Substitutions in a minibinder designed against an Lrp/AsnC family regulator

The target was an Lrp/AsnC family leucine-responsive transcriptional regulator from Alphaproteobacteria.

Target sequence: MLVKGGFSAHRHYMDAFDAKILEAVQQNARLTAEALSETVGLSADACRKRLAKLRASGVIEAEIAIVRPEKVGRGLMLIVEVSLQNERKVDLDRFKQRMSEAPEVMQCYYVTGNSDFVLILSVRDMADYDAFSRRYFFEEDNVVRFRTSAVMDRVKVGFSVPVTLV

Starting binder sequence: MSADEYIPLLKIVIDFMKEYGRKLTKEEKKERIKELFLENGFSEELFKEFDREQGLGLNLTFDKQ

Predicted starting complex, target first:
């Protein structure tokens, strides 16, 4: 298949109204089309149609609740850098799958740099992390090193991105 | 380092940082954590291994990498 360099096959065409909608719904996904119309400067019907298109196209990837871990008893948050010995595709896919299935893992990123993965974990306490690290790191032969940092303060948490018109 | 060593040492660091982490320099934190390791019966050599693995940055060349 021809790569994007020859056309704009993967560009998403947005205008200033779409940008305003995206900025608003990233702050509150429960906004009605009526409420959006008041701030965006379009009719409620136009906002509704644009929202439907942004969802269908995948520009809006997901609409989820963000839970405070400490309010549900899982306030020990850890950032873990993991290095693997073998980095063949099958080895990476195995680790990715194990992390995707682990409920303690909030986020898992395959990264450049000195480590292979960065994990964001939420656990109840060190006993939980003890069990988690034994199961997924110490007992996993392909994990050669990991480095744990505890989150001392959740200074800014969220998934919002500034919308840039292309 | 084994899980039986790593997890208790990590707990010491986390507990220390929750209590004192806002007011100390990095070097002061490292020295106090080292003292806590020794007070809890862990060797200086185990502390050096932990520091190397966790990147507490106790050697002066930490950022030379």
């Amino acid at each position: 298949m021809l790569v994007k360099g020859g056309f704009s096959a993967h560009r998403h065409y947005m205008d200033a109204f779409d940008a305003k909608i995206l900025e608003a719904v990233q702050q509150n996904a429960r906004l009605t089309a009526e409420a959006l119309s008041e701030t965006v400067g379009l009719s409620a019907d136009a906002c509704r149609k644009r929202l439907a298109k942004l969802r269908a196209s995948g520009v809006i990837e997901a609409e989820i609740a963000i839970v405070r871990p400490e309010k549900v008893g899982r306030g020990l948050m850890l950032i873990v850098e993991v290095s693997l010995q073998n980095e063949r595709k099958v080895d990476l896919d195995r680790f990715k799958q194990r992390m995707s299935e682990a409920p303690e893992v909030m986020q898992c990123y395959y990264v450049t740099g000195n480590s292979d993965f960065v994990l964001i974990l939420s656990v109840r306490d060190m006993a939980d992390y003890d069990a988690f690290s034994r199961r997924y790191f110490f007992e996993e032969d392909n994990v050669v090193r990991f480095r744990t940092s505890a989150v001392m303060d959740r200074v800014k948490v969220g998934f919002s991105v500034p919308v840039t018109l292309v | 380092m084994s899980a039986d060593e790593y997890i208790p040492l990590l707990k010491i660091v986390i507990d220390f940082m929750k209590e004192y982490g806002r007011k100390l320099t990095k070097e002061e934190k490292k020295e106090r954590i080292k003292e806590l390791f020794l007070e809890n019966g862990f060797s200086e050599e185990l502390f050096k291994e932990f520091d190397r693995e966790q990147g507490l940055g106790l050697n002066l060349t930490f950022d030379k990498q």

All structures and outcomes here were predicted by computation, and none was tested experimentally.

Trial 1 applied L10→E/K18→R to the starting binder, the initial template, and gave a large predicted loss. In the binder's first helix, L10 had rested against target M126, Y129 and T148, and K18 against target M152. The variant could not be placed reliably. Burying a carboxylate in the largely nonpolar site around L10 was a plausible cause, although K18→R was not tested separately.

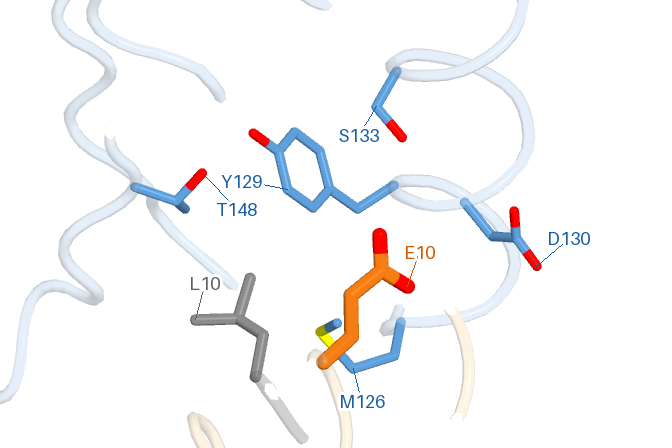
L10→E laid onto the earlier design's pose, with the old side chain gray, the new one orange and target M126, Y129, D130, S133 and T148 blue. The close-ups each come from a single predicted structure, whose polar contacts are dashed; a bond that most other predictions lack is treated as absent in the text.

In trial 2, M17→F/R52→E left predicted binding essentially unchanged, and the template was kept. M17, in the first helix, had leaned on target M152, which the phenylalanine only grazed. Position 52, in the third helix, made no lasting target contact with either charge.

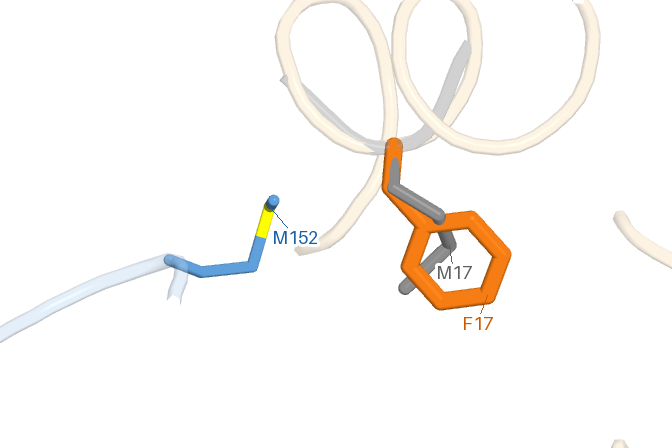
M17→F beside target M152.

Q54→D/D63→N, in trial 3, was predicted to boost binding and became the template. The loop residue Q54 had packed on target R147 and hydrogen-bonded to R147 and the T148 backbone; aspartate instead formed a salt bridge with R147. On the binder's strand, D63 had lacked a steady partner, whereas asparagine hydrogen-bonded to and packed against target R145. Binder N59 and K64 also gained packing on target S149 and V143, while A3 left target R134. Either substitution could have helped by engaging the arginines of the target's strand.

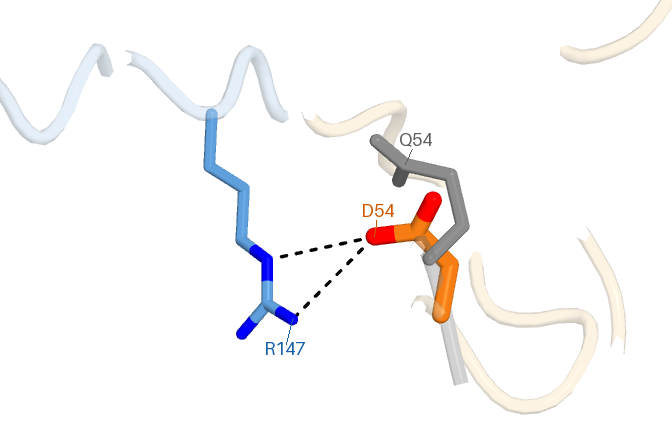
Q54→D near target R147, with the old binder laid onto the new pose.

Trial 4 introduced L10→Q/L60→M, which ranked far lower and was discarded. The template had L10 against target M126, Y129 and T148, and the L60 backbone paired with T148, but the variant had no dependable pose. A polar residue at position 10 was probably unfavorable even without a charge, though L60→M may have contributed.

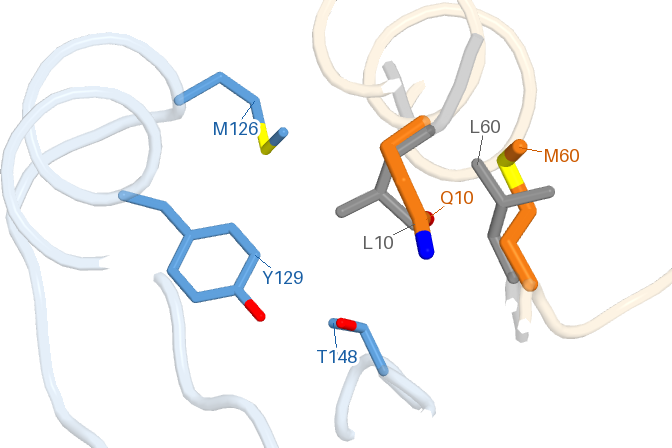
L10→Q/L60→M with target M126, Y129 and T148.

With L58→G/F62→Y, trial 5 produced a large predicted gain and a new template. The loop residue L58 had made a backbone hydrogen bond with target A150 and packed on M152, whereas glycine merely brushed T148. On the strand, tyrosine preserved the packing of F62 on target F138 and F146 and its backbone pairing with F146. Binder I14 gained contact with target M126, and D54 lost its salt bridge. These contacts did not explain the gain, although glycine may have relieved strain in the loop.

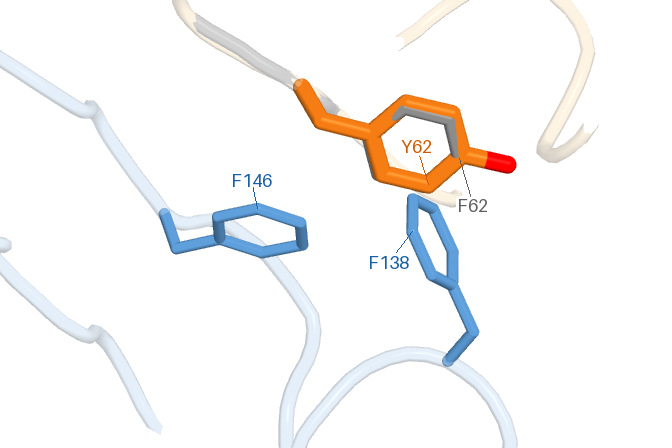
F62→Y against target F138 and F146.

Trial 6, L10→F/E53→I, was predicted to diminish binding sharply and was dropped. Phenylalanine kept the leucine's contacts and also reached target L78, while isoleucine in the third helix removed the salt bridge from E53 to target R145. Binder N63 lost its hydrogen bond to the same arginine, though D54 regained R147. Crowding at position 10, weaker engagement of R145, or both may have been responsible.

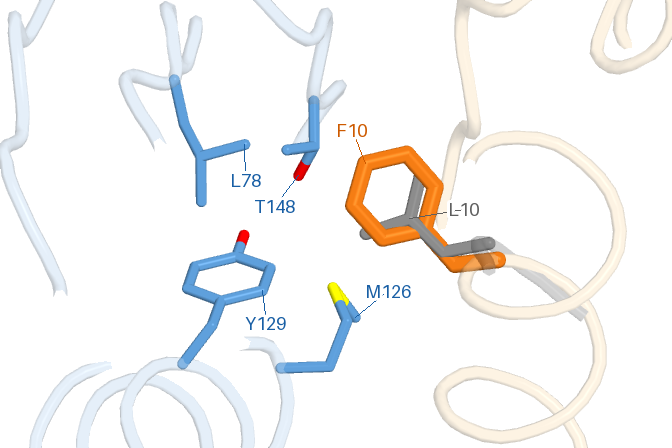
L10→F among target L78, M126, Y129 and T148.

In trial 7, A3→P/F50→T ranked lower, so the template stood. Proline in the first helix touched target F138 as alanine had, and position 50 in the third helix had no steady target contact before or after. Binder N63 lost its hydrogen bond to target R145, while D54 recovered its salt bridge with R147. Replacing a large hydrophobic residue with threonine may have loosened the binder's own core.

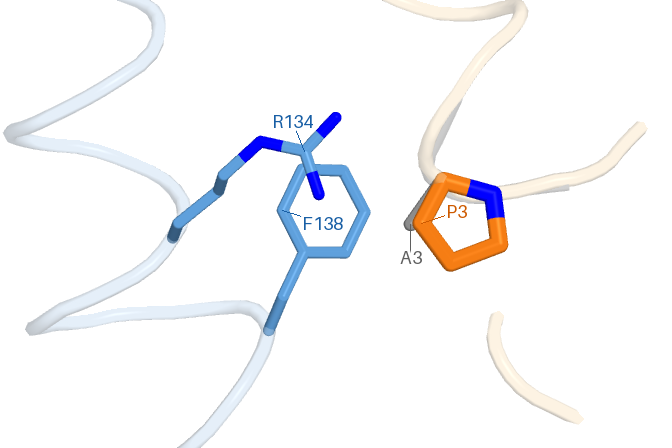
A3→P near target R134 and F138.

The D4→W/Y62→M pair of trial 8 was predicted to destabilize the complex and was not retained. D4, in the first helix, had formed a salt bridge with target R134, which tryptophan scarcely reached. Methionine maintained the contacts of Y62 with target F138 and F146, and binder K64 added packing on target F137. The loss could have reflected the missing charge pair or a poorer fit of methionine against the aromatic rings.

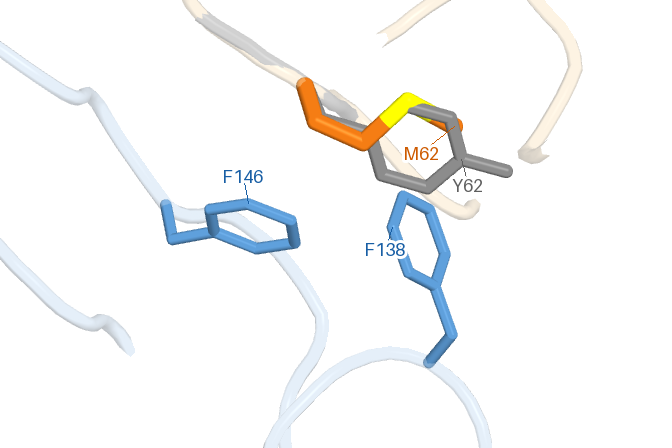
Y62→M against target F138 and F146.

Trial 9 combined I14→F/K64→F, for a large predicted loss that left the template in place. K64, just beyond the binder's strand, had hydrogen-bonded to the backbone of target F137, F138, E140 and V143, packed on F138, V143 and V144, and paired its own backbone with V144. Phenylalanine kept none of this. In the first helix, F14 added target L78, T148 and S149 to the isoleucine's contacts with M126 and A150, but binder K18, E53 and N63 lost interactions. The broader packing apparently could not replace the lysine, and may itself have crowded the helix.

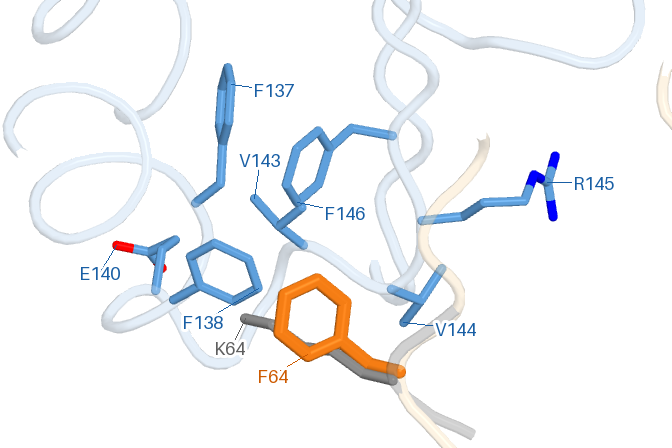
K64→F with target F137, F138, E140 and V143 to F146.

N59→W/K64→D, in trial 10, ranked far below the template and was set aside. The loop residue N59 had lain against target R147 and S149, but tryptophan found no stable contact, and D64 only skimmed target V144. The pose shifted, and binder L60 lost its backbone pairing with target T148. Aspartate was presumably ill suited to a site where backbone carbonyls had accepted hydrogen bonds from lysine.

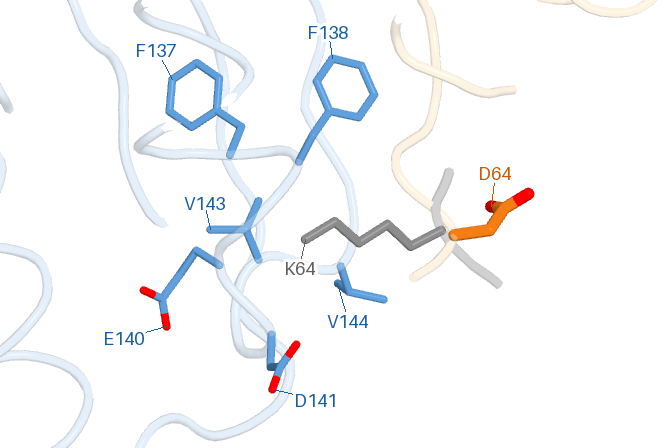
K64→D near target F137, F138, E140, D141, V143 and V144.

In trial 11, T61→Y/K64→R was predicted to diminish binding greatly and was not adopted. T61, on the strand, had packed on target R145 and R147. Y61 instead took up the contacts with target F138 and F146 typical of position 62, and binder N63 paired with target V144, suggesting that the strand had slipped by one residue. R64 had no steady contact, so positive charge alone did not preserve the lysine's interactions in this variant.

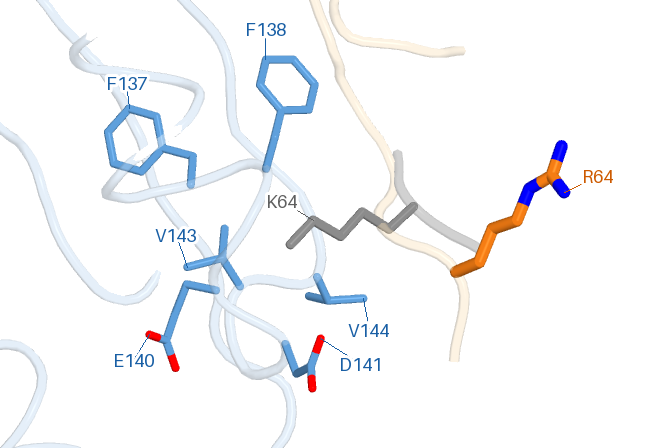
K64→R near target F137, F138, E140, D141, V143 and V144.

Trial 12 made I14→V/K64→P, was predicted to destabilize the complex severely, and was not carried forward. Valine retained the isoleucine's contacts with target M126 and A150, but proline lost all those of the lysine. Binder L60 and Y62 also lost their backbone bonds to target T148 and F146. Lacking both an amine and a backbone NH, proline probably undermined the strand pairing.

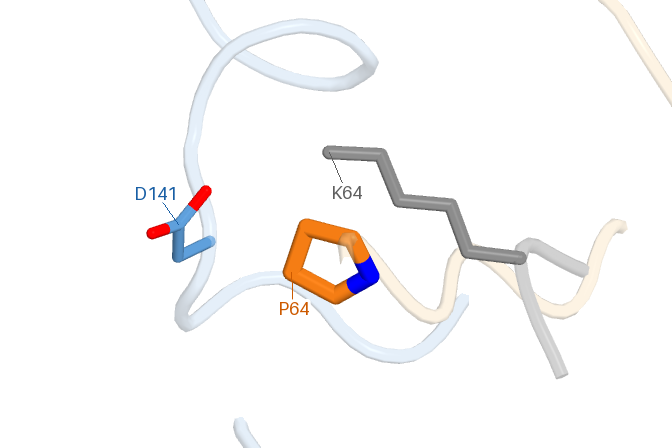
K64→P near target D141, with the old binder laid onto the new pose.

A3→P/I33→L, in trial 13, ranked higher and became the template. Proline again sat on target F138 as alanine had, and position 33 in the second helix stayed out of steady contact with the target. The contacts offered no explanation, though the binder's own fold may have benefited. Because A3→P had also been part of the loss in trial 7, it could not be credited alone.

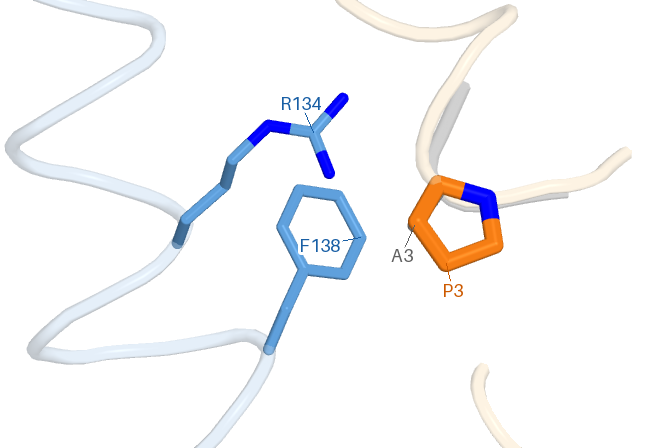
A3→P beside target R134 and F138.

For K18→P/K64→I, trial 14 returned a large predicted loss, and the template was unchanged. P18 still touched target M152, although proline could have distorted the first helix. I64 kept packing on target V143 and V144 and the backbone pairing with V144, but could not supply the lysine's side-chain hydrogen bonds. Binder E53 also lost a salt bridge that the template made with target R147.

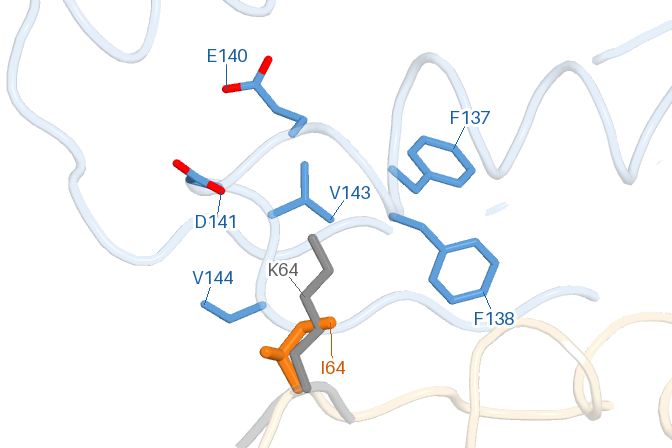
K64→I near target F137, F138, E140, D141, V143 and V144.

Trial 15, E35→K/N59→S, ranked level with the template and did not replace it. Position 35, in the second helix, had no persistent target contact with either residue. Serine kept the asparagine's packing on target R147 and S149 and added a hydrogen bond to R147, but binder E53 and T61 lost their salt bridge and hydrogen bond to that arginine. The changes may have offset each other.

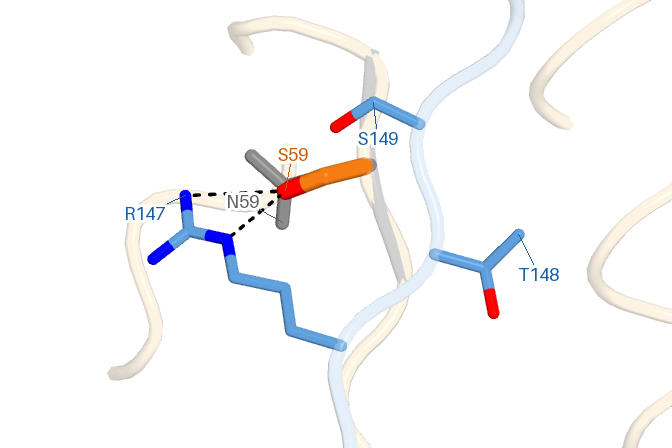
N59→S with target R147, T148 and S149.

In trial 16, L9→I/N59→S brought no appreciable predicted change and was not kept. Neither residue at position 9 of the first helix engaged the target steadily. S59 again hydrogen-bonded to target R147, while binder E53 lost its bonds to that residue and T61 traded a hydrogen bond for packing.

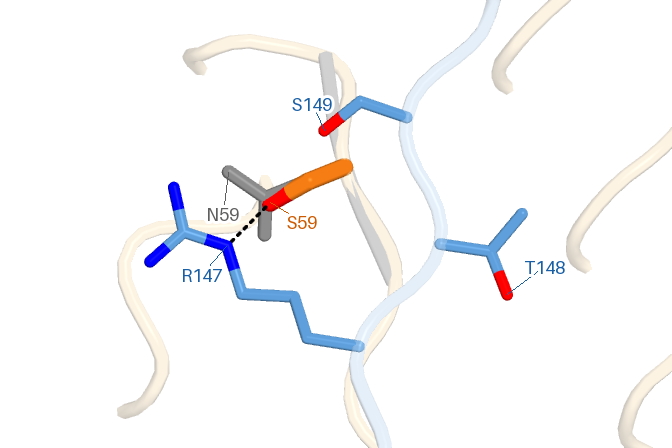
N59→S alongside target R147, T148 and S149.

N59→H/K64→E, in trial 17, was predicted to diminish binding and was discarded. Histidine preserved the packing on target R147 and S149 and added a hydrogen bond to R147, while binder E53 lost its salt bridge there. E64 retained only packing and backbone pairing with target V144. The loss was smaller than with the other replacements of K64, but again probably reflected the missing amine.

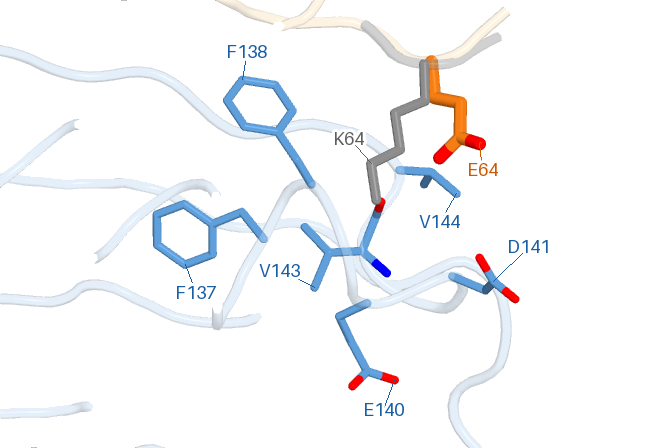
K64→E near target F137, F138, E140, D141, V143 and V144.

Trial 18 paired L60→T/Q65→I, which ranked far lower and was dropped. Threonine maintained the strand's backbone bond to target T148, the terminal isoleucine made less contact with target V144 than glutamine had, and binder N59 left target S149. These modest changes did not readily account for the outcome; the leucine side chain may have braced the strand against the rest of the binder.

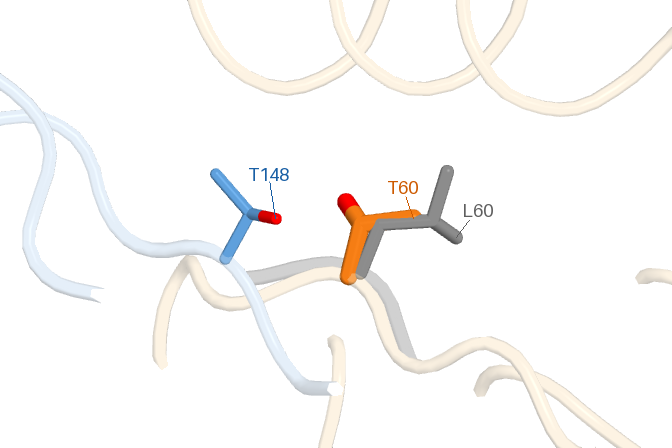
L60→T beside target T148.

In trial 19, K48→E/N59→S was neutral for predicted binding, and the template was retained. Position 48, in the third helix, had no lasting target contact with either charge. S59 once more gained a hydrogen bond to target R147 as binder E53 and T61 lost their polar contacts with its side chain, suggesting an exchange of partners with no net benefit.

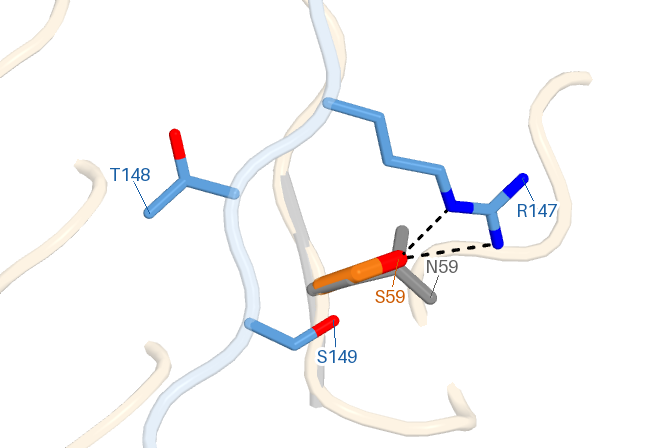
N59→S next to target R147, T148 and S149.

The best design overall came from trial 13 and carried A3→P/I33→L/Q54→D/L58→G/F62→Y/D63→N. It ranked far higher than the starting binder, and its interface was predicted with confidence.

Final binder sequence: MSPDEYIPLLKIVIDFMKEYGRKLTKEEKKERLKELFLENGFSEELFKEFDREDGLGGNLTYNKQ

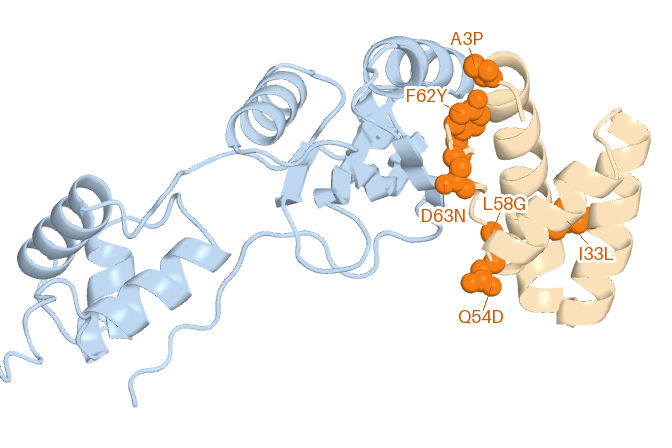
The whole final complex, with the target pale blue, the binder pale orange and side chains that differ from the start as orange spheres.

The predictions favored a binder that laid a helix across the target's hydrophobic surface and paired a strand with target V144, F146 and T148. On the helix, they favored leucine at position 10 against target M126, Y129 and T148, flanked by aliphatic I7 and I14, with Y6 on target F138 and F146 and an acidic residue at position 4 facing target R134. Along the strand, the preferred pattern was leucine at 60, an aromatic residue at 62 against target F138 and F146, and acidic or polar partners such as E53, T61 and N63 for target R145 and R147. Position 59 tolerated asparagine or serine. Lysine at 64, bonding to the target backbone between F137 and V143, was the most consistently supported choice, since every variant lacking it ranked lower.

Because substitutions came in pairs, these preferences remained inferences. The predictions argued against replacing K64, even with arginine, against polar or bulkier residues at position 10, and against large aromatics at 4, 14, 59 or 61. Added contacts were no guarantee of a predicted gain, and charge reversals away from the interface showed no benefit.